Substitutions in a minibinder against a Marinomonas protein

The target is a cyclic nucleotide-binding domain-containing protein from Marinomonas.

Target sequence: METVLAVATQYDISPAHLKEGSIFGALSDPSIQFLLDEGVLHKVAKGDEVFSYGSKGGSFYAVLHGKLDFYKQHNDKKLRTRTVCFGEAIGFVSMIALHERVGSLCALEDSLLLEISSQLFSDFHDQHPFDFGILLMNLSRDMARTIRELSNALVEYDELEK

Starting binder sequence: SDEEDDEIEEELFDLFIEALKALRDGDEKKAEKIYDEIIELSKKLDPEVKAFFVALGNYMMGVGEEKNR

Modelled complex:
């Protein structure tokens, strides 16, 4: 994983483009630009790991380009539970719950990520309080949808094992 | 039904976002109208879920007052 400057990326990361993504929806151009300016951009080659099970989770990541798989680990078992792509976020729960990563995130293809640390998340509240609220709503809705999908999958799995 | 509850929750998230956009624009009257819609719609949910959205709405309206003063 390689840290890059915004001017060095070949991808369109303008606020107008990013607004099409789920977690950036309804944010103002200045607030998206603030996140881009103060966050950390990472290039991730296909097959590379962004974070690993048991590592410290002080940040979450927004996918600006590409596609990544999250693998939940519990004891000796590992299962892909989520695929994230443009405009989606991953790692937010570990950041707000203040615990270690409960899985690993690996790039399925060449990807560009914006890292938003807990400090930047706090600074965003101070600088753009209404857009912080919108970002929090977007993240919360994504979590609610993910919980619902996992619960439905568990019911379907139980039916298949009968 | 679970599908109706999912639709209500999605609408609540949309209303919260619209209220925050109104507050960002300084339109407190519009934000209050949307807050009233949030309260009415949340009545269709279980009491604990309703209480959560009411508390979140009160927090959001409080943030608007601090920034608009």
């Amino acid at each position: 994983m390689e840290t890059v400057l915004a001017v060095a990326t070949q991808y369109d990361i303008s606020p107008a483009h990013l607004k099409e993504g789920s977690i950036f929806g309804a944010l103002s151009d200045p607030s998206i630009q603030f996140l881009l300016d103060e966050g950390v951009l990472h290039k991730v080659a296909k097959g590379d790991e962004v974070f690993s099970y048991g590592s410290k989770g002080g940040s979450f990541y927004a996918v600006l380009h590409g596609k990544l798989d999250f693998y939940k680990q519990h004891n000796d078992k590992k299962l892909r539970t989520r695929t994230v792509c443009f405009g989606e976020a991953i790692g937010f729960v570990s950041m707000i719950a203040l615990h270690e990563r409960v899985g690993s995130l690996c790039a399925l293809e060449d990807s560009l990520l914006l890292e938003i640390s807990s400090q930047l998340f706090s600074d965003f509240h101070d600088q753009h309080p209404f857009d912080f609220g919108i970002l929090l709503m977007n993240l919360s809705r994504d979590m609610a949808r993910t919980i619902r999908e996992l619960s439905n999958a568990l019911v379907e799995y139980d039916e298949l094992e009968k | 039904s679970d599908e109706e509850d999912d639709e209500i929750e999605e609408e609540l998230f949309d209303l919260f976002i619209e209220a925050l956009k109104a507050l960002r624009d300084g339109d407190e009257k519009k934000a209050e109208k949307i807050y009233d819609e949030i309260i009415e719609l949340s009545k269709k949910l279980d009491p604990e879920v309703k209480a959560f959205f009411v508390a979140l709405g009160n927090y959001m309206m409080g943030v608007g007052e601090e920034k608009n003063r």

Every structure and every change in binding described here is predicted rather than measured.

We begin with Lys67Ala, in the binder's third helix, where the lysine rests against the target's Pro129 and Phe130. Predicted binding after this substitution remains comparable. Alanine keeps the contact with Phe130 but no longer reaches Pro129, suggesting that the lysine's length and charge add little here. The starting design remains the best so far.

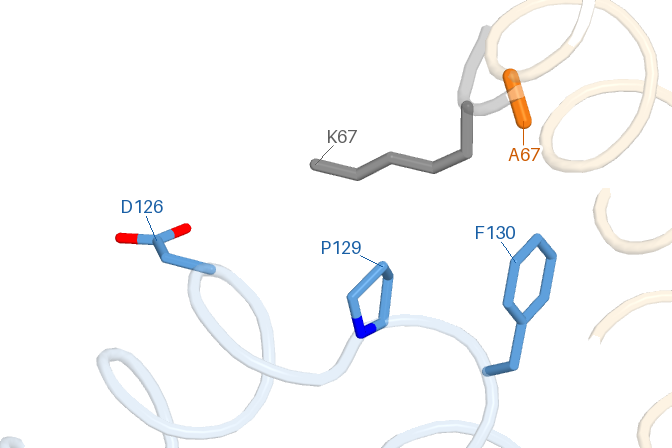
Lys67Ala, with the old side chain in gray, the new one in orange, and target Asp126, Pro129 and Phe130 in blue. In every panel, a dashed line is a polar contact in that particular model; the discussion ignores those that don't recur across predictions.

The next variant is Glu10Asp + Ile17Trp + Gly64Tyr. In the binder's first helix, Glu10 forms salt bridges with target Arg141, Arg145 and Arg148, while Ile17 lies against target Ile134 and Met137. Gly64, in the third helix, grazes target Phe130. Owing to these substitutions, the modelled complex weakens greatly. The binder can no longer be placed reliably, so its new contacts are unknown. The large rings may crowd the interface, but no single substitution can be blamed.

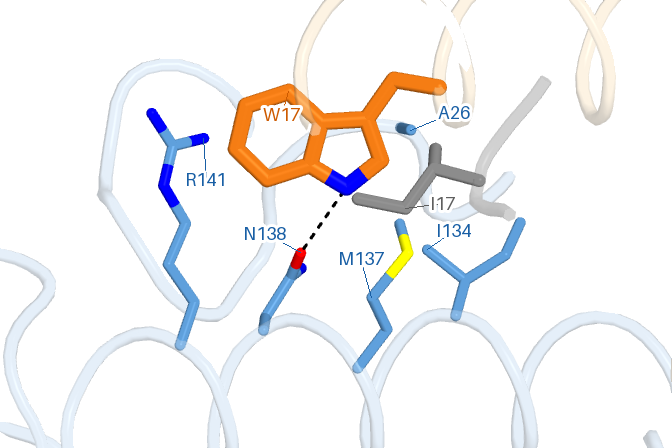
Ile17Trp beside target Ile134, Met137 and Asn138.

Ile17Tyr changes only the isoleucine that meets target Ile134 and Met137. What it does to predicted binding is weaken it severely. Again no dependable bound arrangement emerges, but now position 17 alone is responsible. The likely lesson is that this spot accepts a compact hydrophobic side chain and lacks room for a large aromatic one.

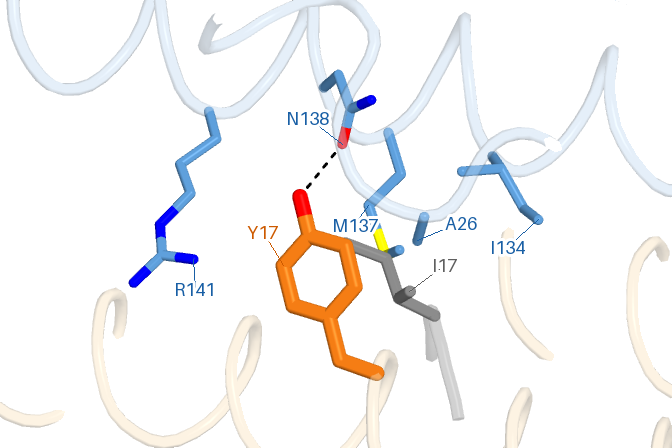
Ile17Tyr beside target Ile134, Met137 and Asn138.

Asp6Glu + Phe16Leu alters the first helix, where Asp6 lies against target Arg148 and pairs with its charge, and Phe16 contacts target Met137. Predicted affinity for the target is greatly improved, and this becomes the best design so far. Glu6 still touches Arg148, without the salt bridge, and Leu16 still meets Met137. Elsewhere, binder Asp2 gains a salt bridge and a backbone hydrogen bond to Arg148, and binder Tyr59 settles against target Gly133. The smaller leucine may let the helices seat better, though either substitution could be responsible.

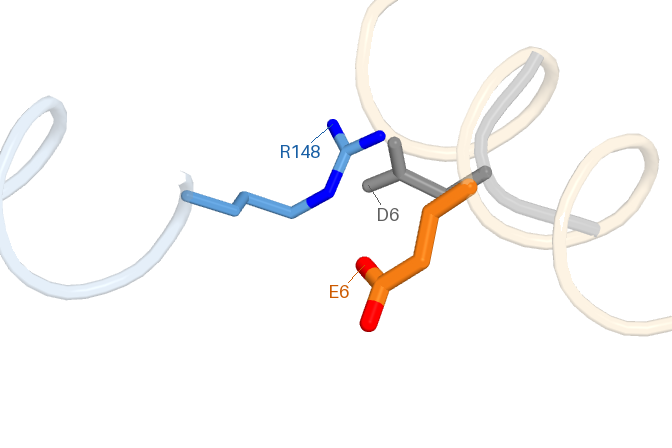
Asp6Glu next to target Arg148.

On that background comes Asp14Tyr + Lys21Val + Lys67Val. In the first helix, Asp14 makes a salt bridge with target Arg141, and Lys21 brushes target Ala26 and Ile134; Lys67 now contacts only target Phe130. If these substitutions are made, binding is expected to be better, so all three are carried forward. Val67 reaches both Pro129 and Phe130, Val21 stays marginal, and Tyr14 has no lasting partner. Binder Glu10 also loses Arg141, and binder Ile17 loses Ile134. Valine plausibly suits the nonpolar rings beside position 67, but with so much lost, the contacts do not readily explain the gain.

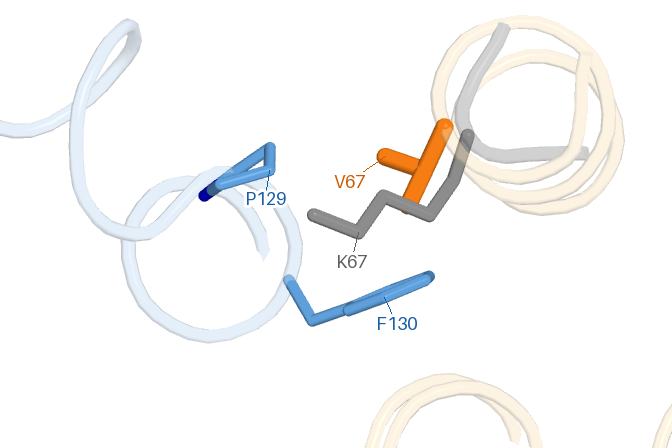
Lys67Val with target Pro129 and Phe130.

Glu6Gln + Ile17Val + Val63Phe spans the interface. Glu6 contacts target Arg148, Ile17 meets target Met137, and Val63, in the third helix, sits against target Pro129 and Phe130. The computed outcome for engagement of the target is a large loss. Each new residue keeps those partners, and Val17 adds target Ile134. However, binder Tyr59 leaves target Gly133 and Met137, and binder Val67 leaves Pro129. One possibility is that the bulky phenylalanine props the third helix away, although its effect is not isolated.

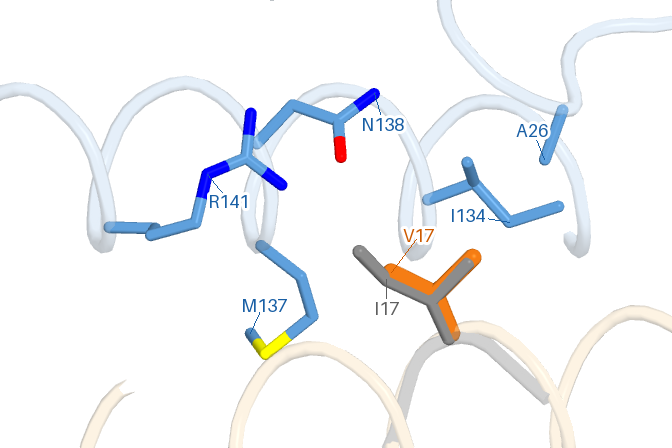
Ile17Val near target Ile134 and Met137.

In Asp2Asn + Val67Ala, the aspartate at the start of the first helix holds target Arg148 through a salt bridge and a backbone hydrogen bond, and the valine contacts target Pro129 and Phe130. Predicted binding after this pair deteriorates. Neutral Asn2 only skims Arg148, and Ala67 retains just Phe130. Since alanine was tolerated at position 67 earlier, the lost charge is a reasonable suspect, though losing valine may also cost something.

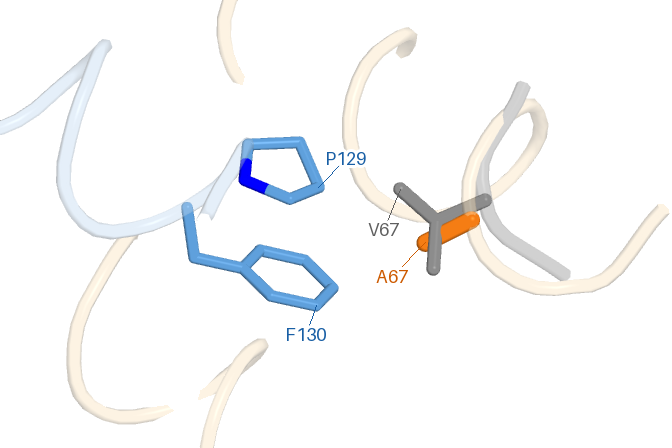
Val67Ala with target Pro129 and Phe130.

Next is Glu6Phe + Phe13Tyr + Leu56Glu. Glu6 touches target Arg148, first-helix Phe13 lies over target Ser140 and Arg141, and third-helix Leu56 contacts target Met137. Owing to these changes, the complex is predicted to weaken greatly. Phe6 adds target Arg145 and Tyr13 adds target Met137 and Ala144, but Glu56 hardly reaches Met137. Binder Glu9 loses its salt bridge to Arg148, and binder Asp2 its hydrogen bond. Extra contacts need not mean a better design: a charge beside the nonpolar methionine, or the looser hold on Arg148, may outweigh them.

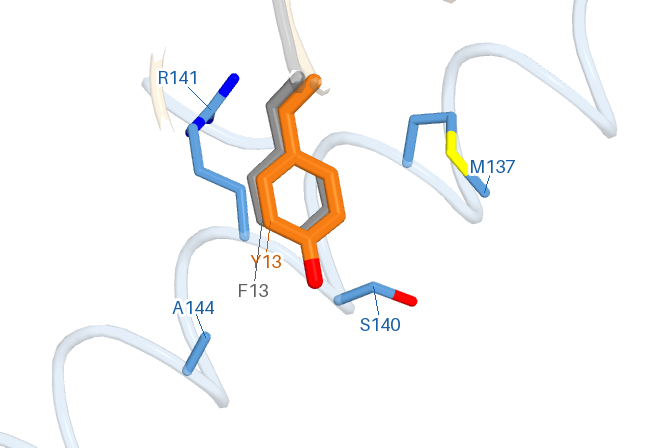
Phe13Tyr among target Met137, Ser140, Arg141 and Ala144.

Phe13Trp + Leu20Ile replaces the ring over target Ser140 and Arg141, along with a first-helix leucine that sits against target Gly133 and Ile134. Its effect on modelled binding is to weaken it sharply. Both positions keep their partners, and Ile20 adds target Phe130, yet binder Tyr59 loses Gly133 and binder Val63 loses target Pro129. A larger ring or a different branch point may disturb how the neighbouring helix sits.

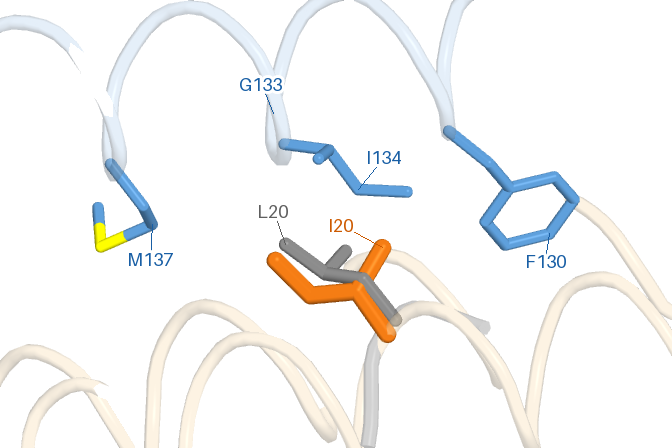
Leu20Ile near target Phe130, Gly133 and Ile134.

Glu9Asp shortens a first-helix side chain that forms a salt bridge with target Arg148. Predicted affinity is much worse. Asp9 keeps the bridge and now lies against the arginine, but binder Asp2 loses its backbone hydrogen bond there, and binder Tyr59 comes away from target Gly133 and Met137. Perhaps the binder must shift for the shorter acid to reach. Conserving charge does not necessarily conserve geometry.

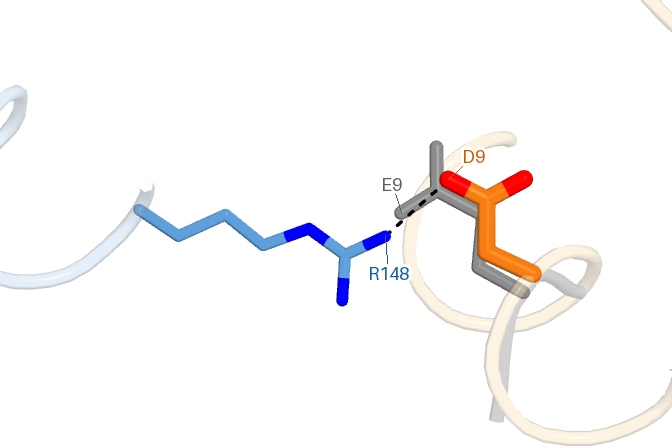
Glu9Asp next to target Arg148.

Glu10Asp + Leu20Tyr + Leu23Ala falls entirely in the first helix. Glu10 pairs with target Arg145, Leu20 contacts target Gly133 and Ile134, and Leu23 leans on target Phe130. With these substitutions, binding is expected to be far poorer. The bound position is too uncertain for contacts to be read. Tyrosine may be too large for the close approach at Gly133, while the other changes remove reach and hydrophobic surface.

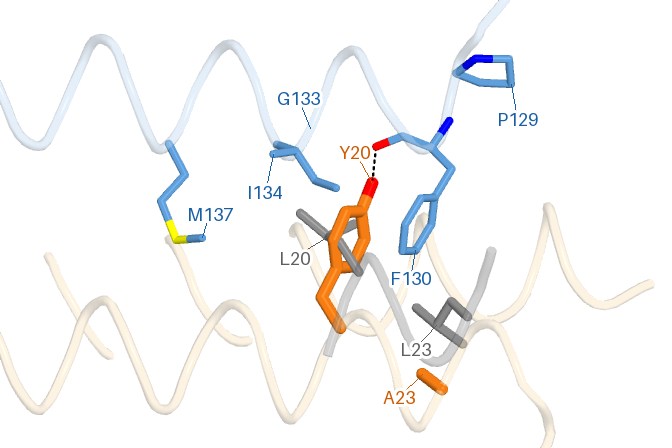
Leu20Tyr and Leu23Ala with target Phe130, Gly133 and Ile134.

Gly64Phe puts a ring on the third helix where glycine only grazes target Phe130. The predicted outcome for binding is a loss. Phe64 makes no more than glancing contact with Phe130, so the added bulk gains no real packing. The contacts do not show why it does harm.

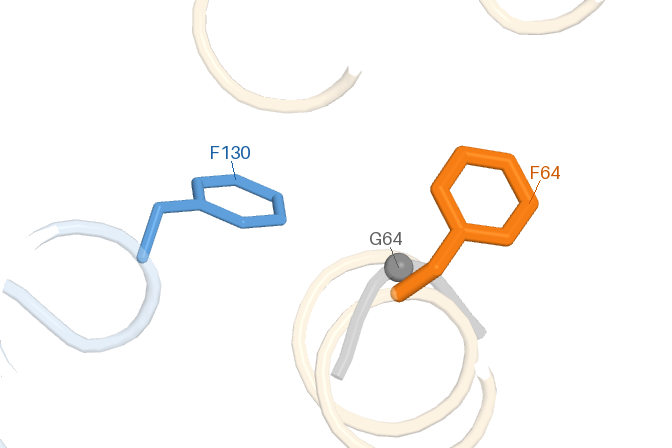
Gly64Phe near target Phe130.

Glu9Val returns to the glutamate paired with target Arg148. Computed binding after this substitution deteriorates. Val9 has no persistent target contact, and binder Asp2 loses its backbone hydrogen bond to Arg148, although binder Phe13 gains target Met137. The missing salt bridge is the likely cost. The penalty is smaller than with aspartate, suggesting that a bridge made at an awkward distance can be worse than none.

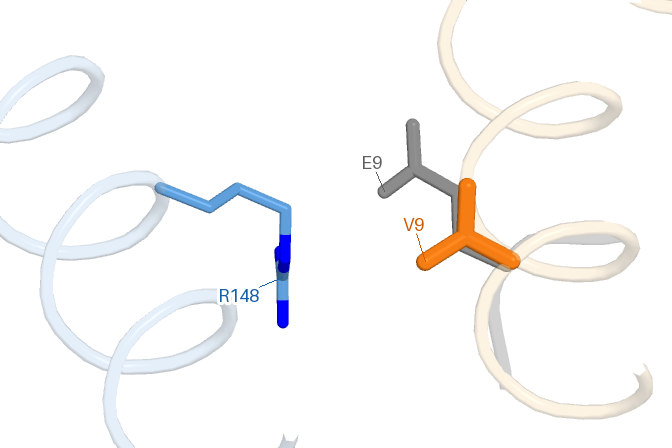
Glu9Val next to target Arg148.

In Glu6Lys + Glu10Phe + Phe13Glu, the glutamates being replaced meet target Arg148 and Arg145, respectively, and the phenylalanine covers target Ser140 and Arg141. Owing to this combination, the predicted complex weakens greatly. No trustworthy placement results, so we can reason only from chemistry: lysine brings positive charge toward arginines, position 10 gives up its acid, and position 13 loses its packing ring.

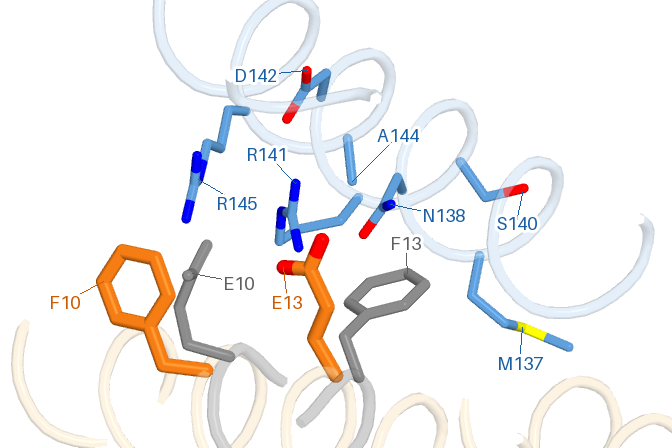
Phe13Glu and Glu10Phe, laid onto the earlier design's pose, near target Ser140, Arg141 and Arg145.

Met60Val changes a third-helix residue that has no consistent contact with the target. What it does to predicted binding is strengthen it, making this the best design so far. Val60 only brushes target Met137, but binder Glu10, Phe13 and Ile17 regain packing against target Arg141, Met137 and Ile134, respectively. The benefit therefore looks indirect, with a smaller side chain perhaps letting the first helix settle closer.

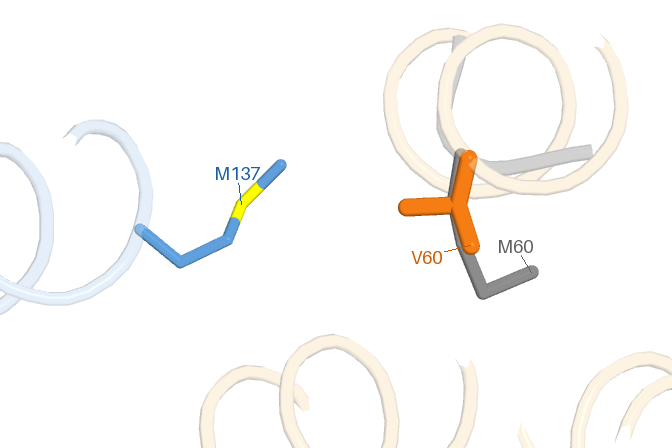
Met60Val near target Met137.

With Val60 in place, Asp2Leu + Leu16Phe replaces the acid paired with target Arg148 and the leucine against target Met137. Modelled affinity is greatly worsened. Leu2 finds no stable partner. Phe16 still meets Met137, but binder Glu10, Phe13 and Tyr59 lose their packing against target Arg141, Met137 and Gly133, respectively. Both the missing charge and the bulkier ring are plausible causes, consistent with the earlier variants at these positions.

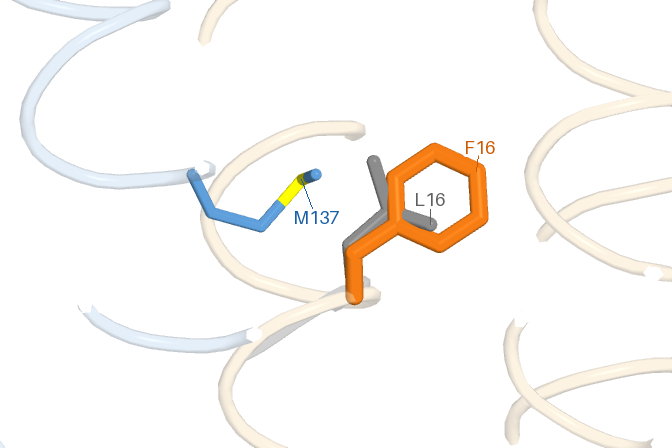
Leu16Phe beside target Met137.

In Tyr14Asp + Ile17Ala + Gly62Ala, neither Tyr14 nor third-helix Gly62 steadily touches the target, whereas Ile17 rests on target Ile134 and Met137. If these substitutions are made, binding is predicted to be far poorer. Binder Asp14 and Glu10 both form salt bridges with target Arg141, but Ala17 scarcely reaches Ile134, and both it and binder Phe13 lose Met137. The restored charge pairs apparently cannot make up for the lost hydrophobic packing, though a contribution from Gly62Ala cannot be excluded.

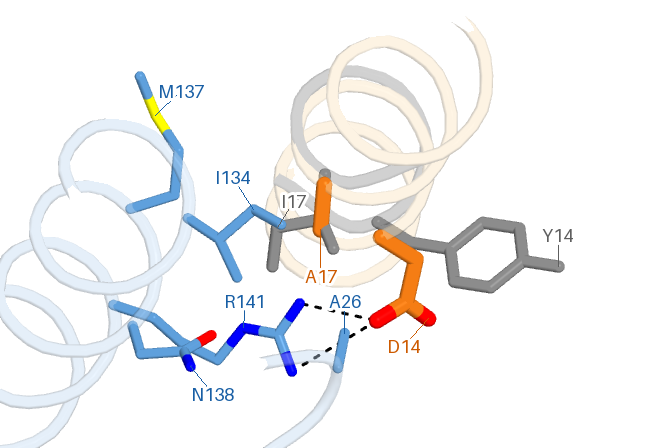
Ile17Ala and Tyr14Asp with target Ile134, Met137 and Arg141.

The best design overall carries Asp6Glu + Asp14Tyr + Phe16Leu + Lys21Val + Met60Val + Lys67Val. It is predicted to bind far better than the start, and its interface is modelled with confidence.

Final binder sequence: SDEEDEEIEEELFYLLIEALVALRDGDEKKAEKIYDEIIELSKKLDPEVKAFFVALGNYVMGVGEEVNR

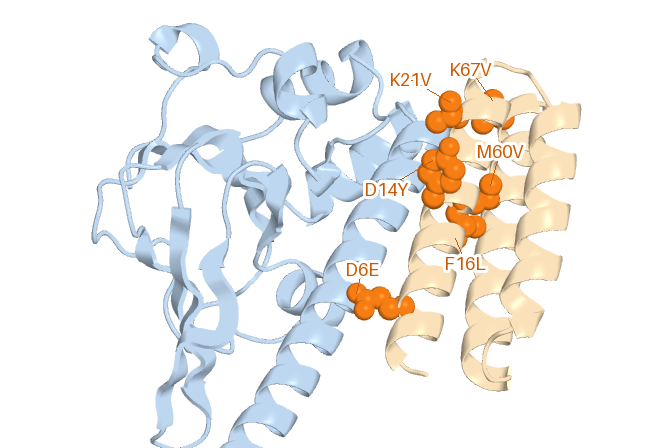
The whole final complex, with the target in pale blue, the binder in pale orange, and side chains that differ from the start as orange spheres.

For this target, the predictions favor closely fitted hydrophobic side chains along its surface from Pro129 to Met137. The binder's first helix supplies Phe13, Leu16, Ile17, Leu20 and Leu23, and its third supplies Leu56, Tyr59, Val63 and Val67, with valine preferred over methionine at position 60. Charge pairs flank this patch. At one end, binder Asp2 and Glu9 pair with target Arg148, which binder Glu6 also touches, and binder Glu10 pairs with target Arg145. At the other, binder Arg24, never varied, pairs with target Asp131 and hydrogen-bonds to the backbone of target Ala26.

The clearest things to avoid, judging by predictions for single substitutions in the binder, are a large ring at position 17 or 64 and a shorter or nonpolar replacement for Glu9. Combined substitutions argue more tentatively against enlarging positions 13, 16, 20 or 63, shrinking Ile17, putting a charge at 56, or removing the acid at 2. Overall, the predictions favor side chains sized to let both helices sit against the target together, with acids long enough to reach its arginines.